# An antibody Fv against a head-tail adaptor protein

The binder covers a stretch of strands and adjoining loops on the head-tail adaptor protein, a surface where charged side chains lie among aromatic and aliphatic ones.

Target sequence: MNLKPGDMNCRIAISYVQSGRGPLGEPLPEKQVESGKAWAKRELVSGRKVRTLDQQQVVETCLFTVYPGVLVDIDWKITTKNLVYTVRNIDRKTDRIIITGEADGRHDRAGD

Starting antibody Fv: VH: EVQLVESGGGLVQPGGSLKLSCAASGFTFSDYAMNWVRQAPGKGLEWVARILDDFVNYDTYYADSVKDRFTISRDDSKNTAYLQMNNLKTEDTAVYYCARRNDFYGYGLDYWGQGTLVTVSS VL: QTVVTQEPSLTVSPGGTVTLTCGSSTGAVTSLNGPNWVQQKPGQAPRGLIGSASIRASGTPARFSGSLLGGKAALTLSGVQPEDEAEYYCLLKFGNDEVFGGGTKLTVL

Backbone model:
């Protein structure tokens, strides 16, 4: 299926967590590192209910298709308007990258 | 066409303040991170600051050399980025460029303005 | 403190091939550093050429290519033209910080 720019209508922000150690080997606080932004084609693959912390939550799995120049890796975060996803799989093709993201139950909304 | 136009440069004494503006046109400004980069006379480029878009709450990042003295901001309703520079030092003398970061296609800092000169001298 | 190192100057004949490199004092340059290449001609504003190590920005001629090579970012010009005479800056990202190299002055003779 040919990828059309008009199908790329979901804004995403991509980030990861940087860990480090100080001069004495002590763990430093984790910090969020922004990697970049992309337009993505977002496709819902599944939503299933899970029980966590006395609450029933829907775990959502989406595919995000982006252009090949987008920097992304496993366990990175994809932030959409509504949800934050953890990258679980990446399929790198010559003309696109297909990212499998699973919602982690927390989201950062633009303009909160 | 994409255009970025810096303004607000000038001569200022050490310890003084200036506010630079970067007026943008030809693209959807609110979708892009914006950067300030400076170039001292006869020297190379130095990254100064970056501000992200509203989608990620306008997060800001600064070079250590300007941290706590400079503040980057933006007003998406005016398609304009700003650099508030306080407690200026002679080593801040440079041409200040604004540049758009285009991560959507992986292009990096693809479009730049023509720059505005800031001279810090007594 | 992090230093990004480029050759200070290089010379190439018209039609020739030249490779500019960009190294980091912190170790090998990887895709995580998101290498950018920026061209600046004398008396002009910079323009972006390459992002994400290898992606040509809109309007970048095909004779420019970017890569990761031997632990460094590399910009290769094949079939160099006289108008390619310029200064070329590499920009690397380290976490949320960005550092330019010192620039390479390319002379076309």
């Amino acid at each position: 299926m040919n990828l059309k720019p008009g199908d790329m209508n979901c804004r995403i922000a991509i980030s990861y967590v940087q860990s480090g150690r100080g001069p004495l080997g002590e763990p430093l606080p984790e910090k969020q590192v922004e990697s970049g932004k992309a337009w993505a084609k977002r496709e819902l693959v599944s939503g299933r209910k899970v029980r966590t912390l006395d609450q029933q939550q829907v775990v959502e799995t989406c595919l995000f298709t982006v252009y090949p120049g987008v920097l992304v890796d496993i366990d990175w975060k994809i932030t959409t308007k509504n949800l934050v996803y953890t990258v679980r799989n990446i399929d790198r093709k010559t003309d696109r990258i297909i990212i499998t993201g699973e919602a982690d139950g927390r989201h950062d909304r633009a303009g909160d | 066409e994409v255009q970025l136009v810096e303004s607000g440069g000038g001569l200022v004494q050490p310890g003084g303040s200036l506010k630079l503006s970067c007026a943008a046109s030809g693209f959807t400004f609110s979708d892009y991170a914006m950067n300030w980069v400076r170039q001292a006379p006869g020297k190379g480029l130095e990254w100064v600051a970056r501000i992200l878009d509203d989608f990620v709450n306008y997060d800001t990042y600064y070079a250590d050399s300007v941290k706590d003295r400079f503040t980057i901001s933006r007003d998406d309703s005016k398609n304009t980025a700003y650099l508030q520079m306080n407690n200026l030092k002679t080593e801040d003398t440079a041409v200040y460029y604004c540049a758009r970061r285009n991560d959507f296609y992986g292009y990096g800092l693809d479009y730049w303005g023509q720059g505005t000169l800031v001279t810090v001298s007594s | 403190q992090t230093v990004v190192t480029q050759e200070p100057s290089l010379t190439v004949s018209p039609g020739g091939t030249v490779t500019l490199t960009c190294g980091s004092s912190t170790g090998a340059v990887t895709s995580l550093n998101g290498p950018n290449w920026v061209q600046q001609k004398p008396g002009q504003a910079p323009r972006g050429l390459i992002g994400s190590a290898s992606i040509r920005a809109s309007g970048t001629p095909a004779r420019f290519s970017g890569s990761l090579l031997g632990g460094k970012a590399a910009l290769t010009l094949s079939g160099v033209q006289p108008e390619d005479e310029a200064e070329y800056y590499c920009l690397l990202k380290f976490g949320n910080d960005e550092v330019f190299g010192g620039g390479t002055k390319l002379t076309v003779l």

Every structure and binding outcome here is computed, not measured. Numbering runs sequentially along each chain, without an antibody scheme. Binder residues carry VH or VL, and all others belong to the target. Each step modifies the best design so far, called the reference.

## The charged patch: Arg11, Glu34 and Lys37

Step 1. VH Asp103 rests on Gly36 and Lys37, near the like-charged Glu34. VL Lys93 pairs with Glu34, and VL Asn96 hydrogen-bonds to the backbone of Gln32 and Glu34. With VH Asp103 to Gln, VL Lys93 to His and VL Asn96 to Gly, does predicted binding go down?

Result: Yes, it drops sharply, and no reliable complex emerges. Lost polar contacts may be responsible, but no single replacement can be blamed.

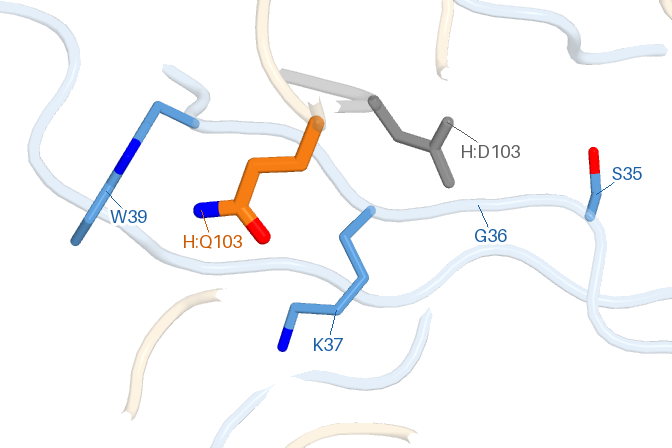
VH Asp103 to Gln overlaid on the reference pose near Gly36 and Lys37, with the old side chain gray, the new orange and target residues blue. These views use one predicted model apiece and draw its polar contacts as dashes; some don't hold up in repeat predictions, and the text doesn't count them.

Step 2. VH Asp54 and VH Arg101 form salt bridges with Arg11 and Glu34 respectively, while VL Ser52 hydrogen-bonds to the Gly69 backbone. Which binds more strongly, the reference or a variant with VH Asp54 to Trp, VH Arg101 to Gly and VL Ser52 to Phe?

Result: The reference, by a wide predicted margin. The variant's placement is uncertain, plausibly because three polar links disappear together.

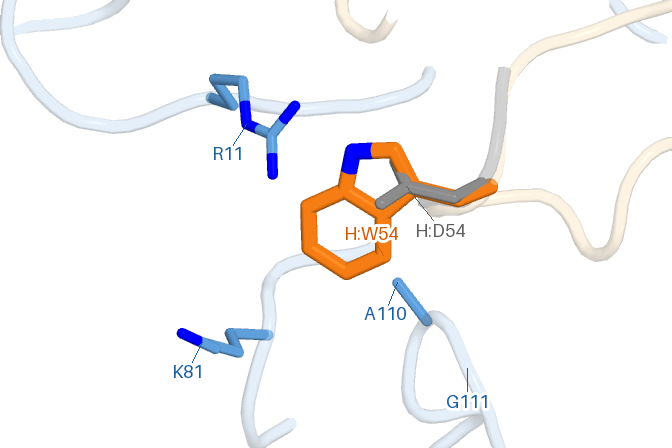
VH Asp54 to Trp overlaid on the reference pose near Arg11 and Lys81.

Step 3. VH Ser30 grazes Arg11, and VH Asp53 pairs with Lys37. Is a variant with VH Ser30 to Asp and VH Asp53 to Asn worse at binding?

Result: Yes, it is predicted to be far worse, with no dependable pose. Losing the charge opposite Lys37 is one possible cause.

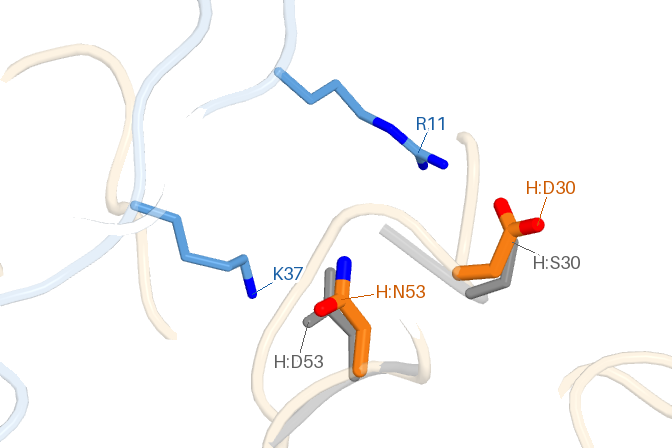
VH Asp53 to Asn and VH Ser30 to Asp, with Arg11 and Lys37.

Step 4. VH Arg50 forms a salt bridge with Glu34, and VH Tyr105 lies against Tyr67. Does binding rise after VH Arg50 to Glu and VH Tyr105 to Trp?

Result: No, modelled binding falls steeply and the pose is unresolved. The new acid may repel Glu34, or the larger ring may fit poorly.

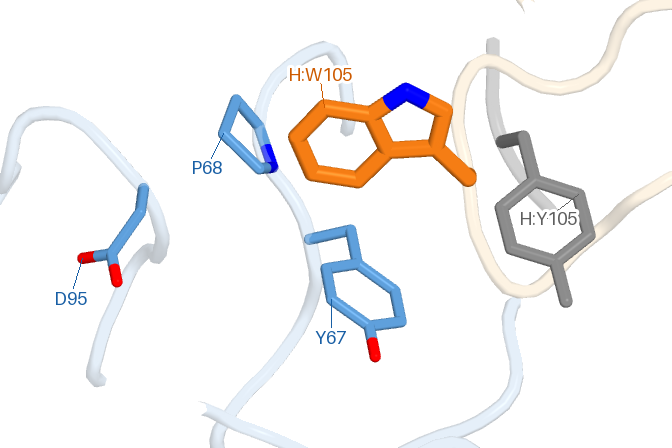
VH Tyr105 to Trp beside Tyr67 and Pro68.

## CDR-H2 and CDR-H3 over the strands

Step 5. VH Phe55 nestles against Arg11, Ile12, Ala13, Thr79, Thr80 and Lys81. With VH Phe55 to Gly, does binding go down?

Result: Yes, predicted binding drops heavily, leaving no trustworthy pose. Glycine probably leaves this patch uncovered and loosens the loop.

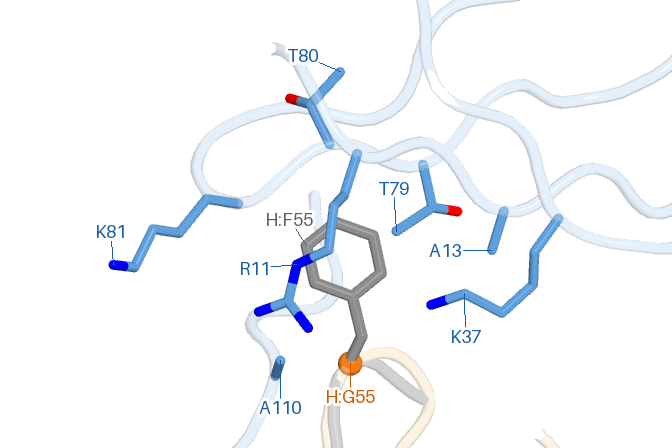
VH Phe55 to Gly overlaid on the reference pose near Arg11, Ala13 and Thr80.

Step 6. VH Asp103 sits against Gly36 and Lys37. Which binds more strongly, VH Asp103 to Ser or the reference?

Result: The reference is predicted to be much stronger, and the variant cannot be placed reliably. Removing a negative charge near Glu34 might seem helpful, but the aspartate may complement Lys37 or support its own loop.

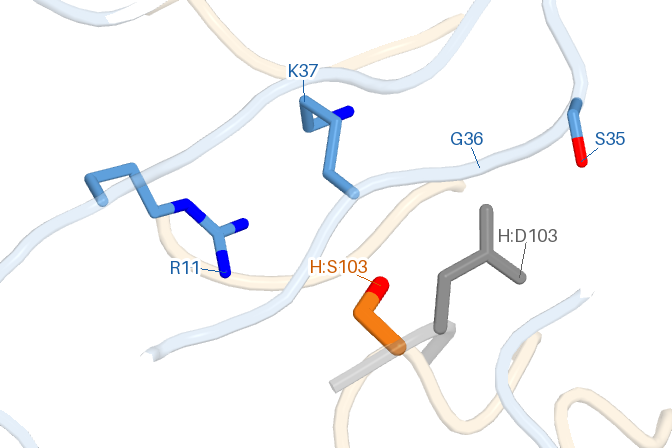
VH Asp103 to Ser beside Ser35, Gly36 and Lys37.

Step 7. VH Arg50 is one of the basic residues paired with Glu34. Is the VH Arg50 to Phe variant worse at binding?

Result: No, it is computed to be about equivalent, and the reference stays. The ring makes no lasting target contact. VH Leu52 and VH Asp53 lose their packing, and VH Asp54 loses its bridge to Arg11. The contacts do not explain this tolerance.

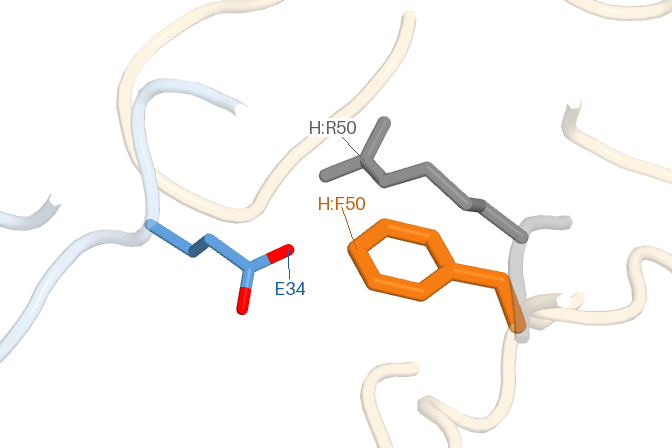
VH Arg50 to Phe, shown with Glu34.

Step 8. VH Asp103 meets Gly36 and Lys37 from CDR-H3. Does binding rise after VH Asp103 to Thr?

Result: No, predicted binding falls a long way, without a settled pose. As with serine, a neutral hydroxyl seems unable to stand in for the carboxylate.

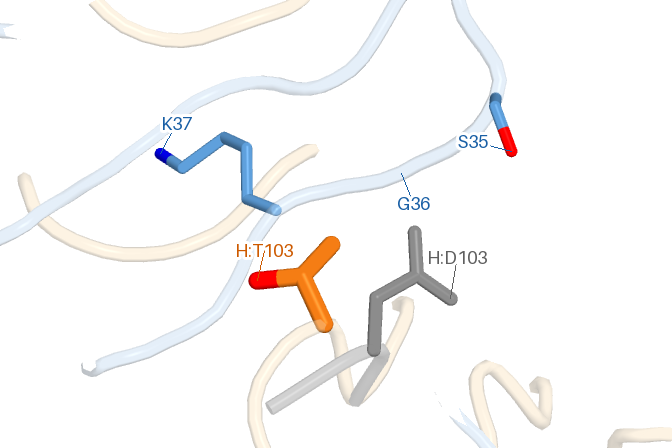
VH Asp103 to Thr beside Ser35, Gly36 and Lys37.

Step 9. VH Arg50 pairs with Glu34, VH Val56 brushes Ala13, and VH Phe104 covers Lys37, Ala38 and Trp39. With VH Arg50 to Tyr, VH Val56 to Asn and VH Phe104 to Thr, does binding go down?

Result: Yes, it drops greatly in the prediction. No credible pose remains to show which replacement matters.

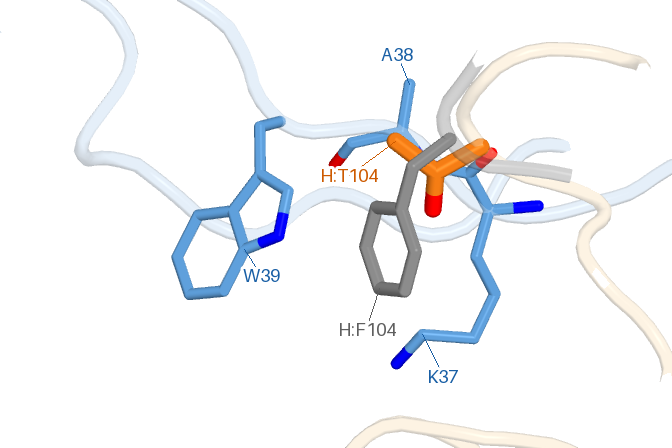
VH Phe104 to Thr overlaid on the reference pose near Lys37, Ala38 and Trp39.

Step 10. VH Asp53 and VH Phe104 both touch Lys37, and VL Ser52 bonds to the Gly69 backbone. Which binds more strongly, the reference or a variant with VH Asp53 to Leu, VH Phe104 to Tyr and VL Ser52 to Asp?

Result: The reference is modelled as far stronger, and the variant's position is unclear. As in step 3, Lys37 loses an acidic partner, though the accompanying replacements could also be responsible.

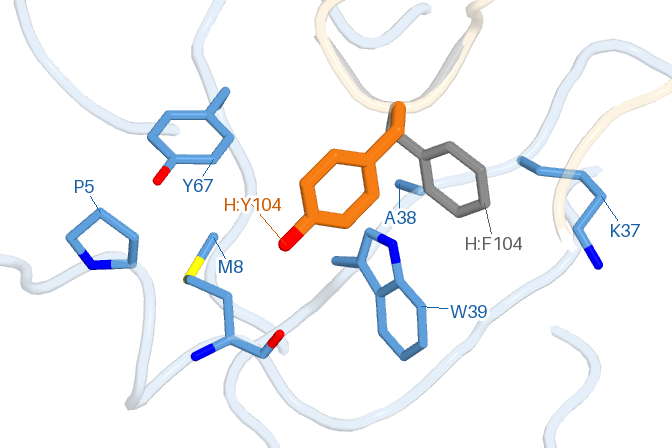
VH Phe104 to Tyr overlaid on the reference pose near Lys37, Trp39 and Tyr67.

Step 11. VH Arg50 reaches Glu34 from CDR-H2. Is the VH Arg50 to Gln variant worse at binding?

Result: Yes, it is predicted to be much worse and has no reliable pose. Since phenylalanine is tolerated, lost charge alone cannot explain this. The position may need a large side chain with a flat face.

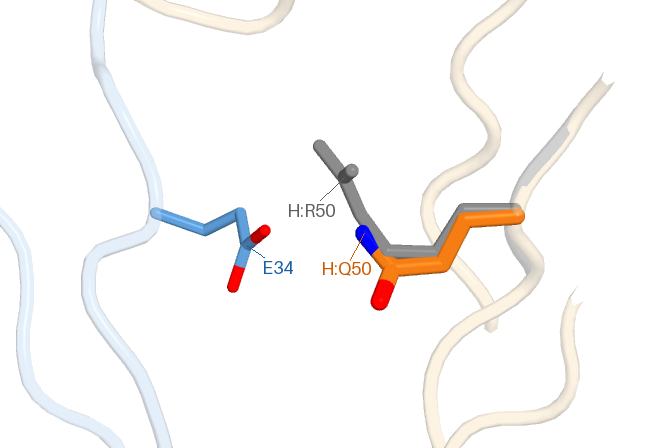
VH Arg50 to Gln overlaid on the reference pose near Glu34.

## CDR-H3 and CDR-L1 around Lys37 and Leu71

Step 12. VH Phe104 lies over Lys37, Ala38 and Trp39, VL Ser31 just reaches Leu71, and VL Gly34 has no consistent target contact. Does binding rise after VH Phe104 to Pro, VL Ser31 to Glu and VL Gly34 to Gln?

Result: Yes, predicted binding rises, and this variant becomes the reference. Both new VL residues lean on Leu71, and VL Gln34 hydrogen-bonds to the Ser35 backbone. The proline only skims Lys37 and Val70. VH Asp103 gains a salt bridge to Lys37, while VH Asp54 loses its bridge to Arg11. Added VL contact and a stiffer CDR-H3 may both contribute.

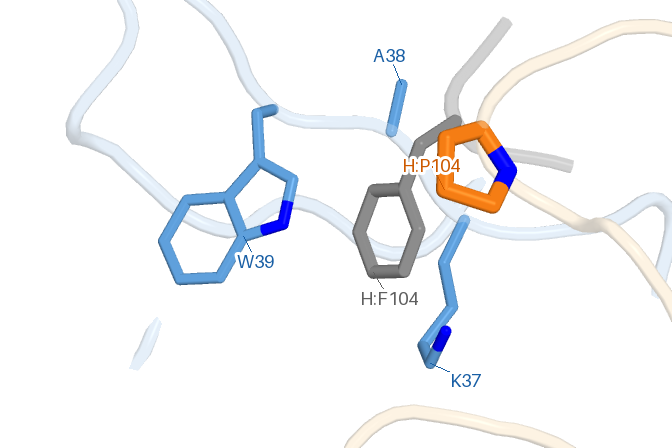
VH Phe104 to Pro beside Lys37, Ala38 and Trp39.

Step 13. VH Asp103 now pairs with Lys37, and VL Gln34 touches Ser35 and Leu71. With VH Asp103 to Gly and VL Gln34 to Trp, does binding go down?

Result: Yes, computed binding drops severely, with no convincing pose. This fits the earlier losses at VH Asp103, although tryptophan could also crowd the interface.

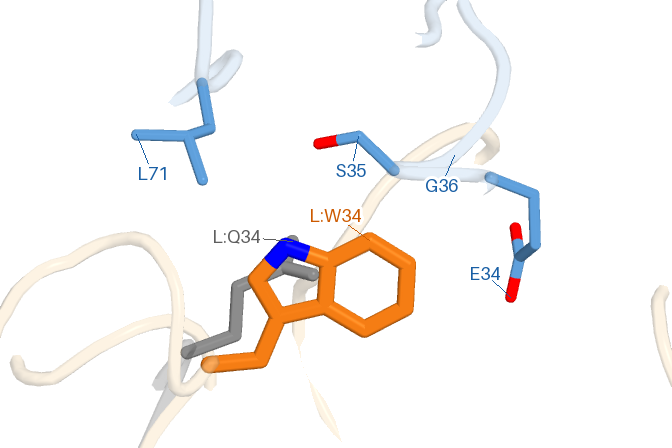
VL Gln34 to Trp overlaid on the reference pose near Ser35 and Leu71.

## CDR-H1 and the surrounding contacts

Step 14. Neither VH Tyr32 nor VH Ala33 keeps regular contact with the target. Which binds more strongly, the reference or a variant with VH Tyr32 to His and VH Ala33 to Tyr?

Result: The variant is predicted to be stronger and becomes the reference. VH Tyr33 settles against Glu34 and Lys37, while VH His32 has no steady partner. Among other shifts, VH Phe55 loses touch with Ile12 and Ala13. The tyrosine plausibly fills unused space, though neither replacement is tested alone.

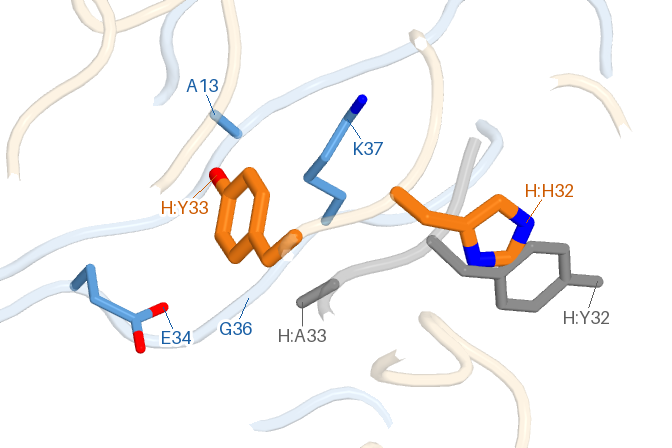
VH Ala33 to Tyr and VH Tyr32 to His, with Glu34, Gly36 and Lys37.

Step 15. VH Asp31 hydrogen-bonds through its backbone to Arg11 and Lys37, and VL Asn96 bonds to the backbone of Gln32 and Glu34. Is a variant with VH Asp31 to Tyr and VL Asn96 to Leu worse at binding?

Result: Yes, it is modelled as far worse. VH Tyr31 contacts Arg11 and Trp39, and VL Leu96 contacts Lys31 and Val33. However, the asparagine's hydrogen bonds vanish, as does the bridge from VH Arg101 to Glu34. The added packing apparently cannot make up for these losses.

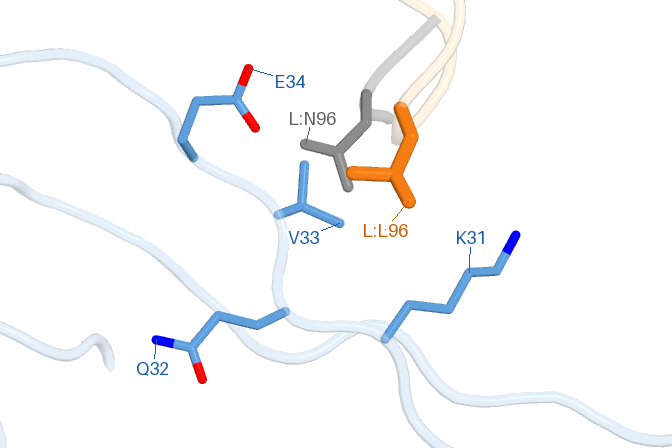
VL Asn96 to Leu beside Lys31, Gln32, Val33 and Glu34.

Step 16. VH Phe55 now rests on Arg11, Thr80 and Lys81. Does binding rise after VH Phe55 to Leu?

Result: Yes, predicted binding rises, and the replacement is kept. Leucine holds those contacts and adds Ile12 and Ala13, while VH Asp54 regains its bridge to Arg11. Together with the glycine result, this suggests that the patch needs hydrophobic filling and accommodates a branched chain better than a ring.

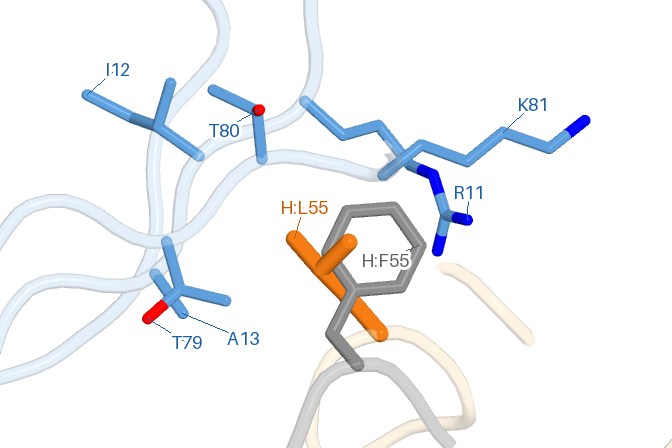
VH Phe55 to Leu among Arg11, Ile12, Ala13, Thr80 and Lys81.

Step 17. VH Ser30 makes only glancing contact with Lys37. With VH Ser30 to Trp, does binding go down?

Result: No, predicted binding holds about steady, and the reference stays. Tryptophan lies against Arg11 and Trp39, and VH Asp31 gains contacts with Lys37 and Trp39. Why these additions bring no clear benefit is not evident.

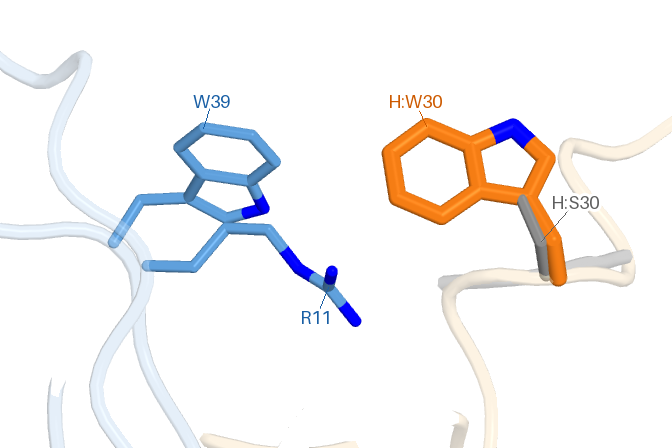
VH Ser30 to Trp beside Arg11 and Trp39.

## The whole interface

The best design comes from step 16 and is predicted to bind far better than the start. It carries VH Tyr32 to His, VH Ala33 to Tyr, VH Phe55 to Leu, VH Phe104 to Pro, VL Ser31 to Glu and VL Gly34 to Gln.

Final sequence: VH: EVQLVESGGGLVQPGGSLKLSCAASGFTFSDHYMNWVRQAPGKGLEWVARILDDLVNYDTYYADSVKDRFTISRDDSKNTAYLQMNNLKTEDTAVYYCARRNDPYGYGLDYWGQGTLVTVSS VL: QTVVTQEPSLTVSPGGTVTLTCGSSTGAVTELNQPNWVQQKPGQAPRGLIGSASIRASGTPARFSGSLLGGKAALTLSGVQPEDEAEYYCLLKFGNDEVFGGGTKLTVL

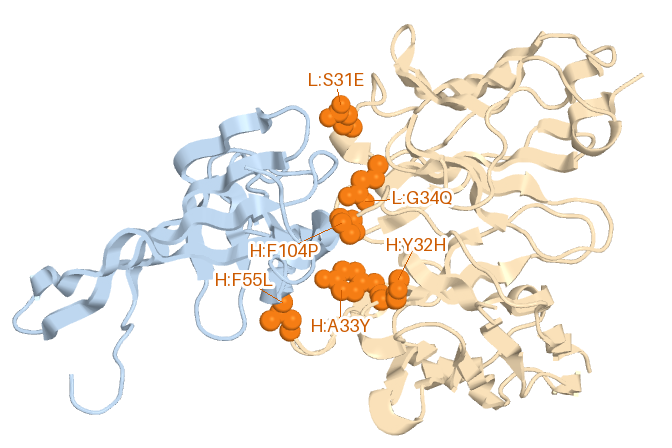
The final complex, with the target pale blue, the binder pale orange and side chains that differ from the start as orange spheres.

The predictions favor complementary charges: VH Arg50, VH Arg101 and VL Lys93 around Glu34, VH Asp53 and VH Asp103 beside Lys37, and VH Asp54 opposite Arg11. Single replacements give the clearest guidance, pointing to aspartate at VH 103, leucine at VH 55, and arginine or phenylalanine at VH 50.

Combined replacements more tentatively support tyrosine at VH 33 against Lys37, proline at VH 104, glutamine at VL 34 against Leu71, and asparagine at VL 96 for bonding to the target's backbone. The predictions argue against small neutral residues at VH 103, glycine at VH 55, glutamine at VH 50, and trading polar links for hydrophobic bulk.